The target was an Arm DNA-binding domain-containing protein from Pseudomonadota: MLNDAKLRGAKPRDKAYKLTDSHRLYLEVKPSGGKLWRWNYSYDGKQKSMNFGIYPMVSLLDARTKRDEAYAVLC

The starting binder was an antibody Fv: VH: EVQLQQSGTVLARPGASVKMSCKASGYISTGDFIHWVKQRPGQGLEWIGTIHLLSGDTSYNQKFKGKAKLTAVTSASTAYMEVSSLTNEDSAVYYCTRLNVTRGLWDVYWGQGTSVTVSS VL: DVLMTQTPLSLPVSLGDQASISCRSSQSLPTILGNTYVEWYLQKPGQSPKLLIYKVSNRASGVPDRFSGSGSGTDFTLKISRVEAEDLGVYYCFQLSGPKTFGGGTKLEIK

Predicted starting complex, target first:
């Protein structure tokens, strides 16, 4: 589970990396320092993802809400 | 402004198929979904299925599996629904609705509807 | 499948009255991280439906505060505190917590 301290404290690295929340939501931390919300889902045996926007403009609560709503719509 | 434009009225014979369209205006993002909804004359609303515009991924009401087929052509920003083996019970107005989950479930738009009449 | 039963089927009112519309699901609707996914729509004659309420109690953009939604489990309610002429039409509940289903509709009309 993520919290704001983990999100704010995440520093860029040489390669993009993930900070995982629950239910396949994660924050991708890019080498540029950008922090992008992504949600992974499966369809027809393939892994797919959606982009929910950039932290901190999109808060942790906002991203979790978008994940739940996308799941309700799709599933 | 009009967010969804649906194709025009269809008169069809029993046993035929009809394919109708729902064109989305503006930019299509990974959050865009289309619901399809049936309304028979003087009756209520019935959910048919949902399609994710960019991927073509679908979810169907079990009642409509095999009856309705949802597709999308991303380059044309258009979702399609084909209703097969038409009977009088398929005579209805068919709506598409658009929502974008990155903005939220409150951001919902409805097309004007496509009227389908099935008669012998 | 989850059935949504709306009552009443017809609700005659005078302008300025309070109106209350009920929607009951055949099964308790699950929550997803504390949210229940029930929506309310209004369809005026000759028009497409318009969203009023989402996630049980949240008003959609531009919806007057005389509209309120409530409920949990199997019982959901839409209330209109003072009915105006623009509120007349057919109201539908809609659930997204599994196979998506609409209620049968409630016609709000003048006495």
């Amino acid at each position: 589970m993520l919290n704001d301290a983990k999100l704010r404290g995440a520093k860029p690295r040489d390669k993009a990396y993930k900070l995982t929340d629950s239910h396949r939501l994660y924050l991708e931390v890019k080498p540029s320092g950008g922090k992008l919300w992504r949600w992974n889902y499966s369809y027809d045996g393939k892994q797919k993802s959606m982009n929910f926007g950039i932290y901190p403009m999109v808060s942790l609560l906002d991203a979790r809400t978008k994940r739940d709503e996308a799941y309700a719509v799709l599933c | 402004e009009v967010q969804l434009q649906q194709s025009g009225t269809v008169l069809a014979r029993p046993g035929a198929s009809v394919k109708m369209s729902c064109k989305a205006s503006g930019y299509i993002s990974t959050g865009d979904f289309i619901h399809w909804v049936k309304q028979r004359p003087g009756q209520g609303l019935e959910w048919i299925g949902t399609i994710h515009l960019l991927s073509g991924d679908t979810s169907y009401n079990q009642k409509f599996k095999g009856k309705a087929k949802l597709t999308a052509v991303t380059s044309a920003s258009t979702a399609y629904m084909e209703v097969s083996s038409l009977t009088n019970e398929d005579s209805a107005v068919y709506y598409c609705t658009r929502l974008n989950v990155t903005r939220g479930l409150w951001d919902v738009y409805w097309g004007q509807g496509t009227s389908v009449t099935v008669s012998s | 499948d989850v059935l949504m039963t709306q009552t009443p089927l017809s609700l005659p009112v005078s302008l300025g009255d309070q109106a209350s519309i009920s929607c009951r699901s055949s099964q308790s609707l699950p929550t997803i991280l504390g949210n229940t996914y029930v929506e309310w729509y209004l369809q005026k004659p000759g028009q497409s439906p318009k969203l009023l309420i989402y996630k049980v109690s949240n008003r959609a953009s531009g919806v007057p505060d005389r509209f309120s939604g409530s409920g949990s489990g199997t019982d959901f309610t839409l209330k209109i505190s003072r009915v105006e002429a623009e509120d007349l039409g057919v109201y539908y509940c809609f659930q997204l917590s599994g196979p998506k289903t609409f209620g049968g509709g409630t016609k709000l009309e003048i006495k």

The site combined a helical face, running from Asp62 to Leu74, with strand residues Tyr41, Tyr43, Lys48 and Met50 and loop residues Met57 and Val58. It offered both charged groups and nonpolar surface. Target residues appear here without a prefix, while H: and L: mark the antibody's heavy and light chains, each numbered sequentially. All structures and effects on binding were computed predictions, not laboratory measurements. Each variant was made from the best design so far, the incumbent, and compared with it.

L:Ile32Leu + L:Asn35Gly was predicted to be neutral. L:Ile32 had rested against Asp68 and Tyr71, whereas leucine only grazed Asp68, and glycine gave up a marginal contact with that residue. These contacts seemed dispensable, and the starting design stayed.

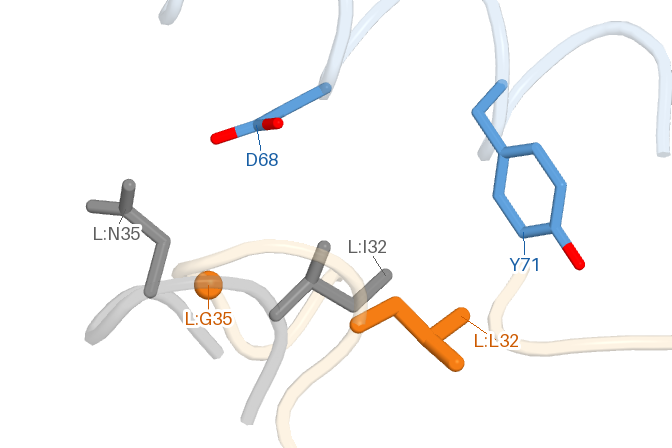
L:Ile32Leu + L:Asn35Gly near Asp68 and Tyr71, with old side chains gray, new ones orange and target residues blue. Only one of the repeated predictions is pictured each time, with dashes for its possible hydrogen bonds; a bond that most other predictions lack is treated as absent in the text.

With H:Val101Ile + L:Lys100Ala, computed binding fell sharply. The valine had covered Ala70 and Val73, and the lysine had hydrogen-bonded to the backbone of Ala72 and Val73. The variant could not be placed reliably, so its contacts were unknown.

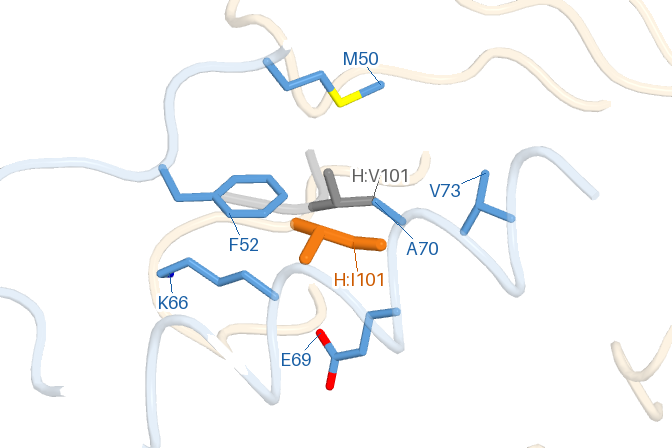
H:Val101Ile laid onto the earlier pose, near Ala70 and Val73.

H:Thr102Ile + L:Ile32Leu + L:Leu96Phe brought a large predicted gain and became the incumbent. H:Ile102 lost threonine's packing against Phe52 and its backbone hydrogen bond to Lys66, and L:Leu32 again only grazed Asp68. In CDR-L3, however, L:Phe96 settled against Ala72, which leucine had scarcely reached. A broad ring may suit that small nonpolar side chain, although no change was isolated.

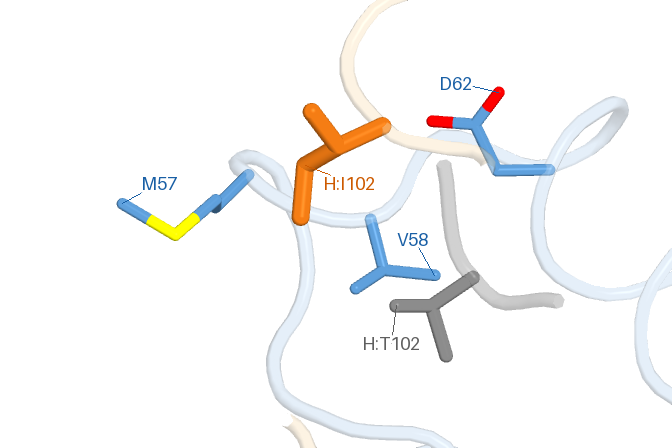
H:Thr102Ile in the new pose, near Met57, Val58 and Asp62.

H:Asp57Glu ranked worse. This CDR-H2 position kept its hydrogen bond to Tyr41 and salt bridge to Lys48, but its packing moved from Tyr43 and Lys48 to Met50, and the pose shifted. Charge alone was apparently insufficient: the extra methylene probably spoiled the fit against the strands.

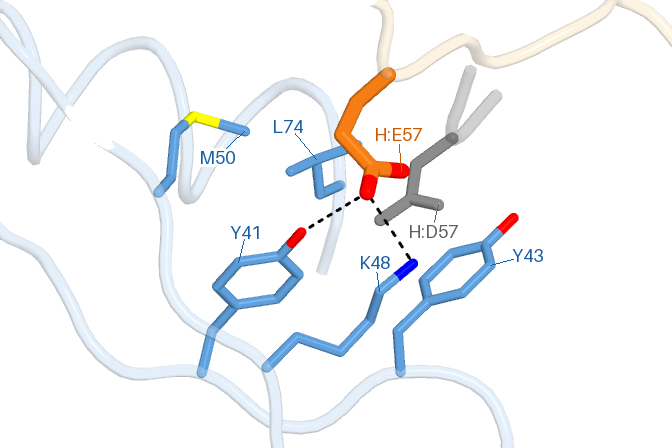
H:Asp57Glu among Tyr41, Tyr43, Lys48 and Met50.

H:Ser29Tyr + L:Leu32Asn was a poorer predicted binder. Neither serine nor tyrosine engaged the target steadily, while asparagine lay closer against Asp68 than leucine had and H:Val101 gained contact with Val73. The contacts did not explain the loss.

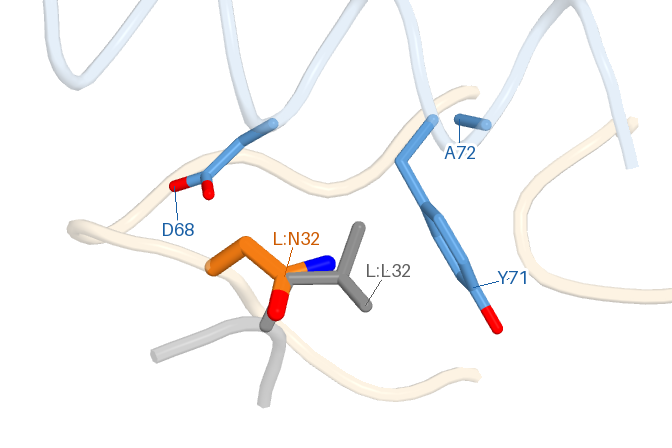
L:Leu32Asn beside Asp68, Tyr71 and Ala72.

H:Ser59Asn + H:Gly104Glu + L:Phe96Tyr was predicted to be strongly deleterious. H:Asn59 added a hydrogen bond to the Leu74 backbone, L:Tyr96 reached Val73 as well as Ala72, and H:Glu104, like the glycine, had no steady partner. Possible costs included burying a hydroxyl or placing a carboxylate near an acidic helix.

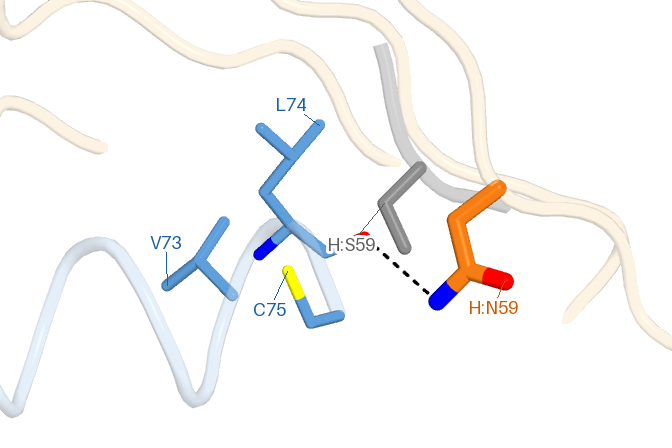
H:Ser59Asn beside Val73, Leu74 and Cys75.

H:Ile102Thr + L:Thr31Val left computed binding about level and was not kept. Threonine recovered its backbone hydrogen bond to Lys66, while the light-chain position stayed off the target. This suggested that H:Ile102 had not been essential to the earlier gain.

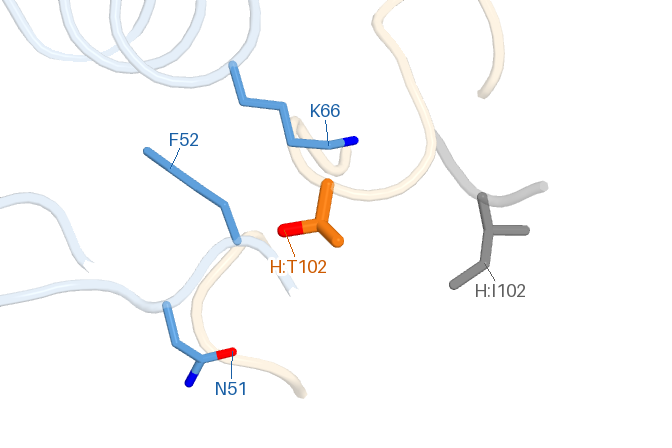
H:Ile102Thr in the new pose, near Asn51, Phe52 and Lys66.

A large predicted loss followed H:Asp57Asn + H:Ser59Phe + H:Leu99Ser. Asparagine still bonded to Tyr41 and reached the Ser49 backbone, but forfeited the Lys48 salt bridge. H:Phe59 spread across both strand tyrosines, Met50, Val73 and Leu74, and H:Ser99 bonded to Glu69. As the pose shifted, H:Phe33 left Val73 and Leu74, and H:Thr58 lost its backbone bond to Tyr43. The new contacts may have displaced more valuable ones.

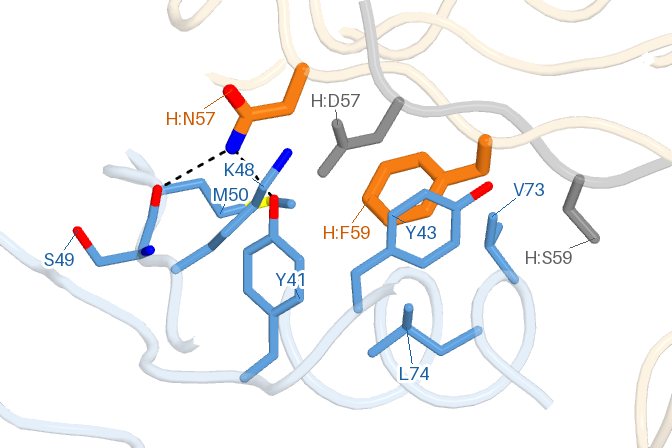
H:Ser59Phe + H:Asp57Asn among Tyr41, Tyr43, Lys48 and Met50.

H:Phe33Met + H:Val101Ile + L:Leu33Lys ranked far worse. It removed the ring that had covered Met50, Ala70, Val73 and Leu74, a valine skimming Lys66 and a leucine lying against Asp68. Losing the ring was a plausible cause, but no dependable pose emerged to show what replaced these contacts.

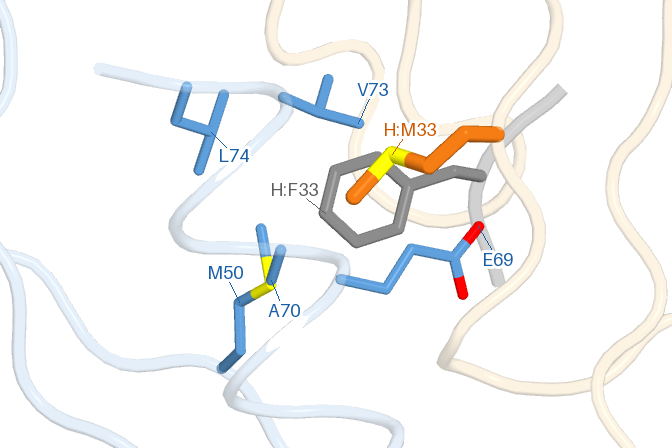
H:Phe33Met with Met50, Ala70, Val73 and Leu74.

Computed binding went down with H:Asp57Gly + H:Leu99Asn. Glycine could bond to neither Tyr41 nor Lys48 as the carboxylate had, and H:Asn99 only brushed Val73. The antibody shifted, moving H:His52 from Met50 to Tyr43 and breaking the H:Thr58 backbone bond, as though the aspartate had held its loop in register.

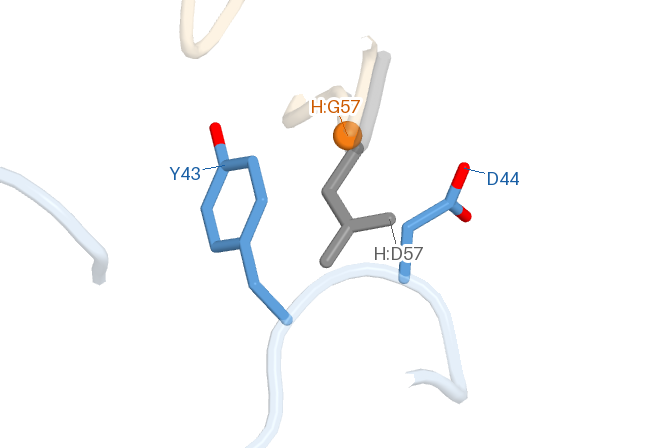
H:Asp57Gly in the new pose, near Tyr43 and Asp44.

H:His52Gly + H:Asp57Met was predicted to be deleterious. Glycine gave up histidine's contact with Met50, while methionine lay against Tyr41, Tyr43 and Leu74 without aspartate's polar bonds. Added nonpolar packing, including that of H:Val101 on Met50 and Val73, apparently did not compensate.

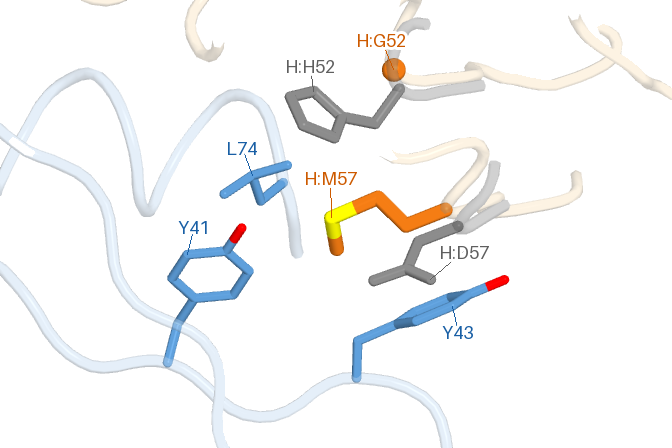
H:Asp57Met + H:His52Gly in the new pose, near Tyr41, Tyr43 and Leu74.

H:Val101Ile + L:Gly98Ser gave a predicted loss. Isoleucine leaned on Glu69 where valine had skimmed Lys66, serine just reached Cys75, and the pose moved. Extra bulk in either CDR3 loop may have disturbed the fit.

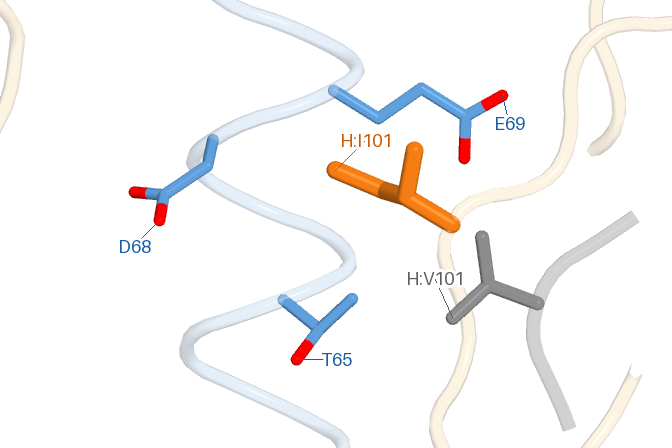
H:Val101Ile in the new pose, near Thr65, Asp68 and Glu69.

H:His35Asn + L:Leu33Ile + L:Tyr37Leu was a much poorer predicted binder. H:Asn35 lost a faint contact with Val73, L:Ile33 added Arg64 to its Asp68 contact, and L:Leu37 brushed Glu69 and Ala72 instead of Asp68. These modest differences left so large a loss unexplained.

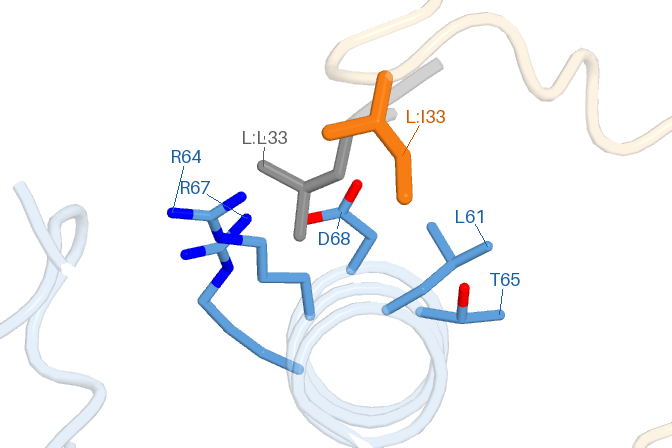
L:Leu33Ile in the new pose, near Arg64 and Asp68.

L:Leu32Phe alone sent computed binding steeply down. The ring pressed against His23 and Asp68, whereas leucine had hardly met Asp68. Despite the added contact, a rigid aromatic group seemed poorly accommodated at this CDR-L1 position.

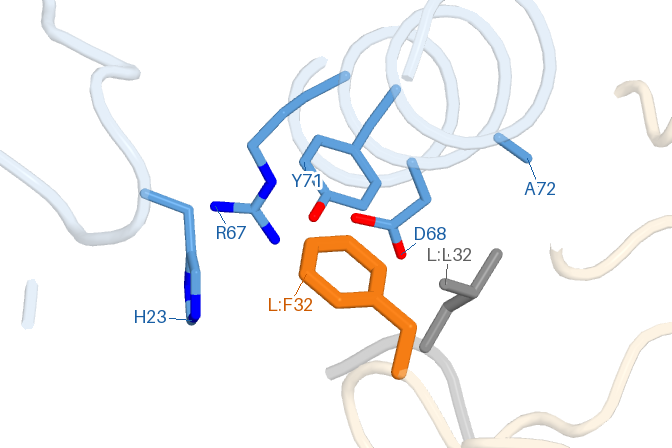
L:Leu32Phe beside His23, Asp68 and Tyr71.

H:Asp57Tyr + H:Arg103Gly + L:Gly98Pro ranked much worse. Tyrosine traded aspartate's polar bonds for packing across Tyr41, Tyr43, Met50 and Leu74, the H:Gly103 backbone bonded to Asp62, and proline met Cys75. The shifted pose parted H:Phe33 from Leu74 and broke the H:Thr58 backbone bond, again suggesting that CDR-H2 needed its aspartate.

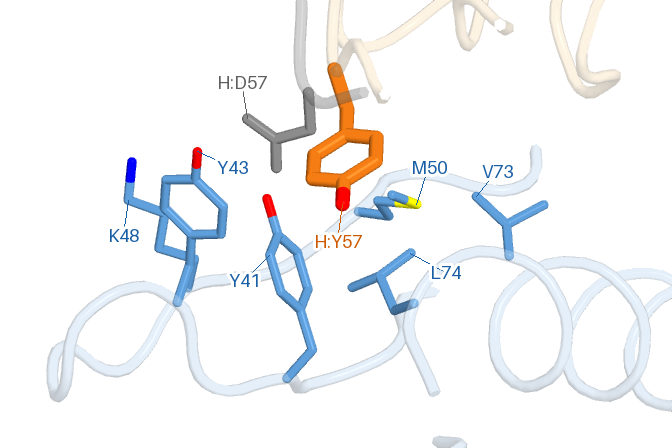
H:Asp57Tyr among Tyr41, Tyr43, Lys48 and Leu74.

The predicted effect of H:Thr30Glu + L:Leu32Met + L:Leu33Val was neutral, and the incumbent stayed. H:Glu30 preserved a bond to the Asn51 backbone, and L:Val33 remained against Asp68. Methionine gained packing on His23 and Asp68 and a backbone bond to the latter, while the H:Thr58 backbone bond was lost. Reaching His23 thus seemed tolerable for a flexible side chain.

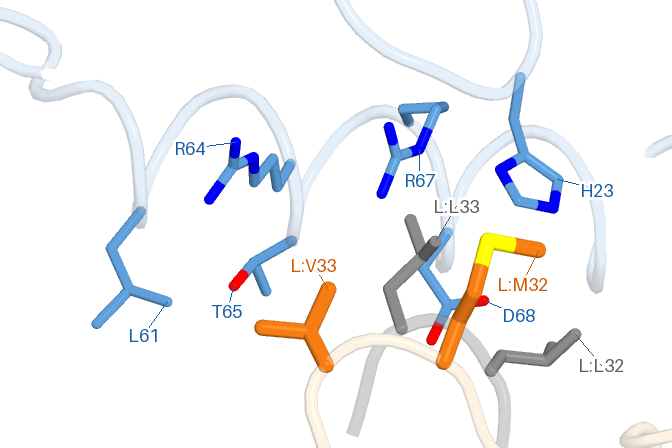
L:Leu33Val + L:Leu32Met in the new pose, near His23 and Asp68.

H:Ser55Thr was predicted to be beneficial and was carried forward. Serine had lightly touched Tyr41 and Lys48; threonine also brushed Met50, and L:Phe96 gained contact with Glu69. The added methyl may have filled a little space or steadied CDR-H2 while preserving the hydroxyl.

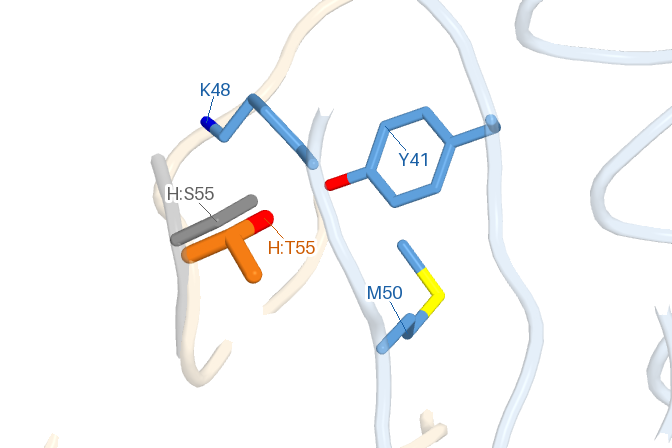
H:Ser55Thr beside Tyr41, Lys48 and Met50.

Computed binding went up with H:Leu105Lys + L:Ser97Asp, which became the incumbent. Neither position contacted the target steadily before or after. Elsewhere, H:Val101 gained a backbone hydrogen bond to Lys66, while L:Leu32 left Tyr71 and L:Leu33 left Arg67. The effect was presumably indirect, perhaps through loop conformation, and could not be assigned to either change.

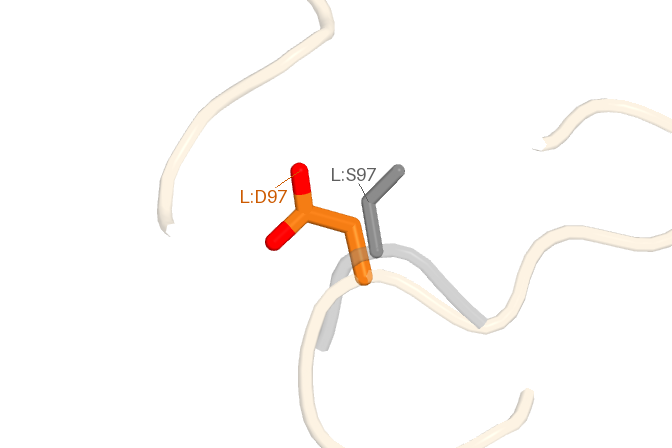
L:Ser97Asp, with no target residue near enough to draw.

That variant was the best overall, ranking far better than the start with a confidently predicted interface. It carried H:Ser55Thr + H:Thr102Ile + H:Leu105Lys + L:Ile32Leu + L:Leu96Phe + L:Ser97Asp: VH: EVQLQQSGTVLARPGASVKMSCKASGYISTGDFIHWVKQRPGQGLEWIGTIHLLTGDTSYNQKFKGKAKLTAVTSASTAYMEVSSLTNEDSAVYYCTRLNVIRGKWDVYWGQGTSVTVSS VL: DVLMTQTPLSLPVSLGDQASISCRSSQSLPTLLGNTYVEWYLQKPGQSPKLLIYKVSNRASGVPDRFSGSGSGTDFTLKISRVEAEDLGVYYCFQFDGPKTFGGGTKLEIK

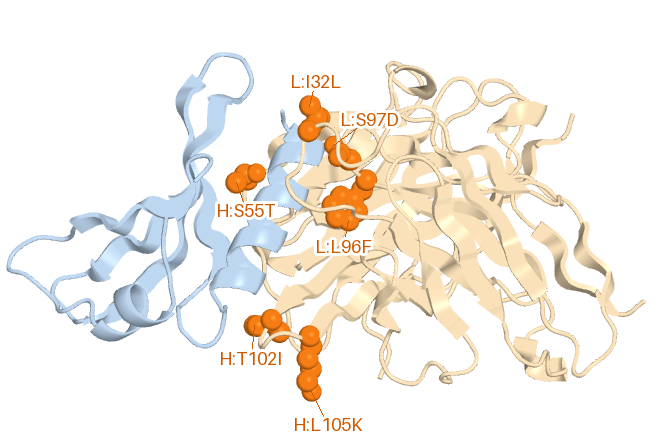
The final complex, with the target pale blue, the binder pale orange and side chains differing from the start as orange spheres.

For this target, the predictions favored a nonpolar center flanked by precisely placed polar groups. The H:Phe33 ring covered Met50, Ala70, Val73 and Leu74, with H:His52 also on Met50. On the strands, short, acidic H:Asp57 paired with Lys48 and Tyr41, H:Thr58 bonded to Tyr43, and threonine outranked serine at H:55. Along the helix, H:His35 and L:Tyr37 hydrogen-bonded to Glu69 and Asp68 respectively, while L:Leu33 and L:Phe96 supplied packing. CDR-H3 offered backbone bonds to Met57, Asp62 and Lys66, and laid H:Ile102 against Met57 and Val58.

The predictions disfavored lengthening H:Asp57 and placing phenylalanine at L:32, each tested alone. Every other replacement of H:Asp57, and every variant containing H:Val101Ile, also ranked worse, although accompanying changes clouded the cause. Added contacts were no guarantee of a predicted gain, least of all when they came with a shifted pose and the loss of the polar bonds to the strands.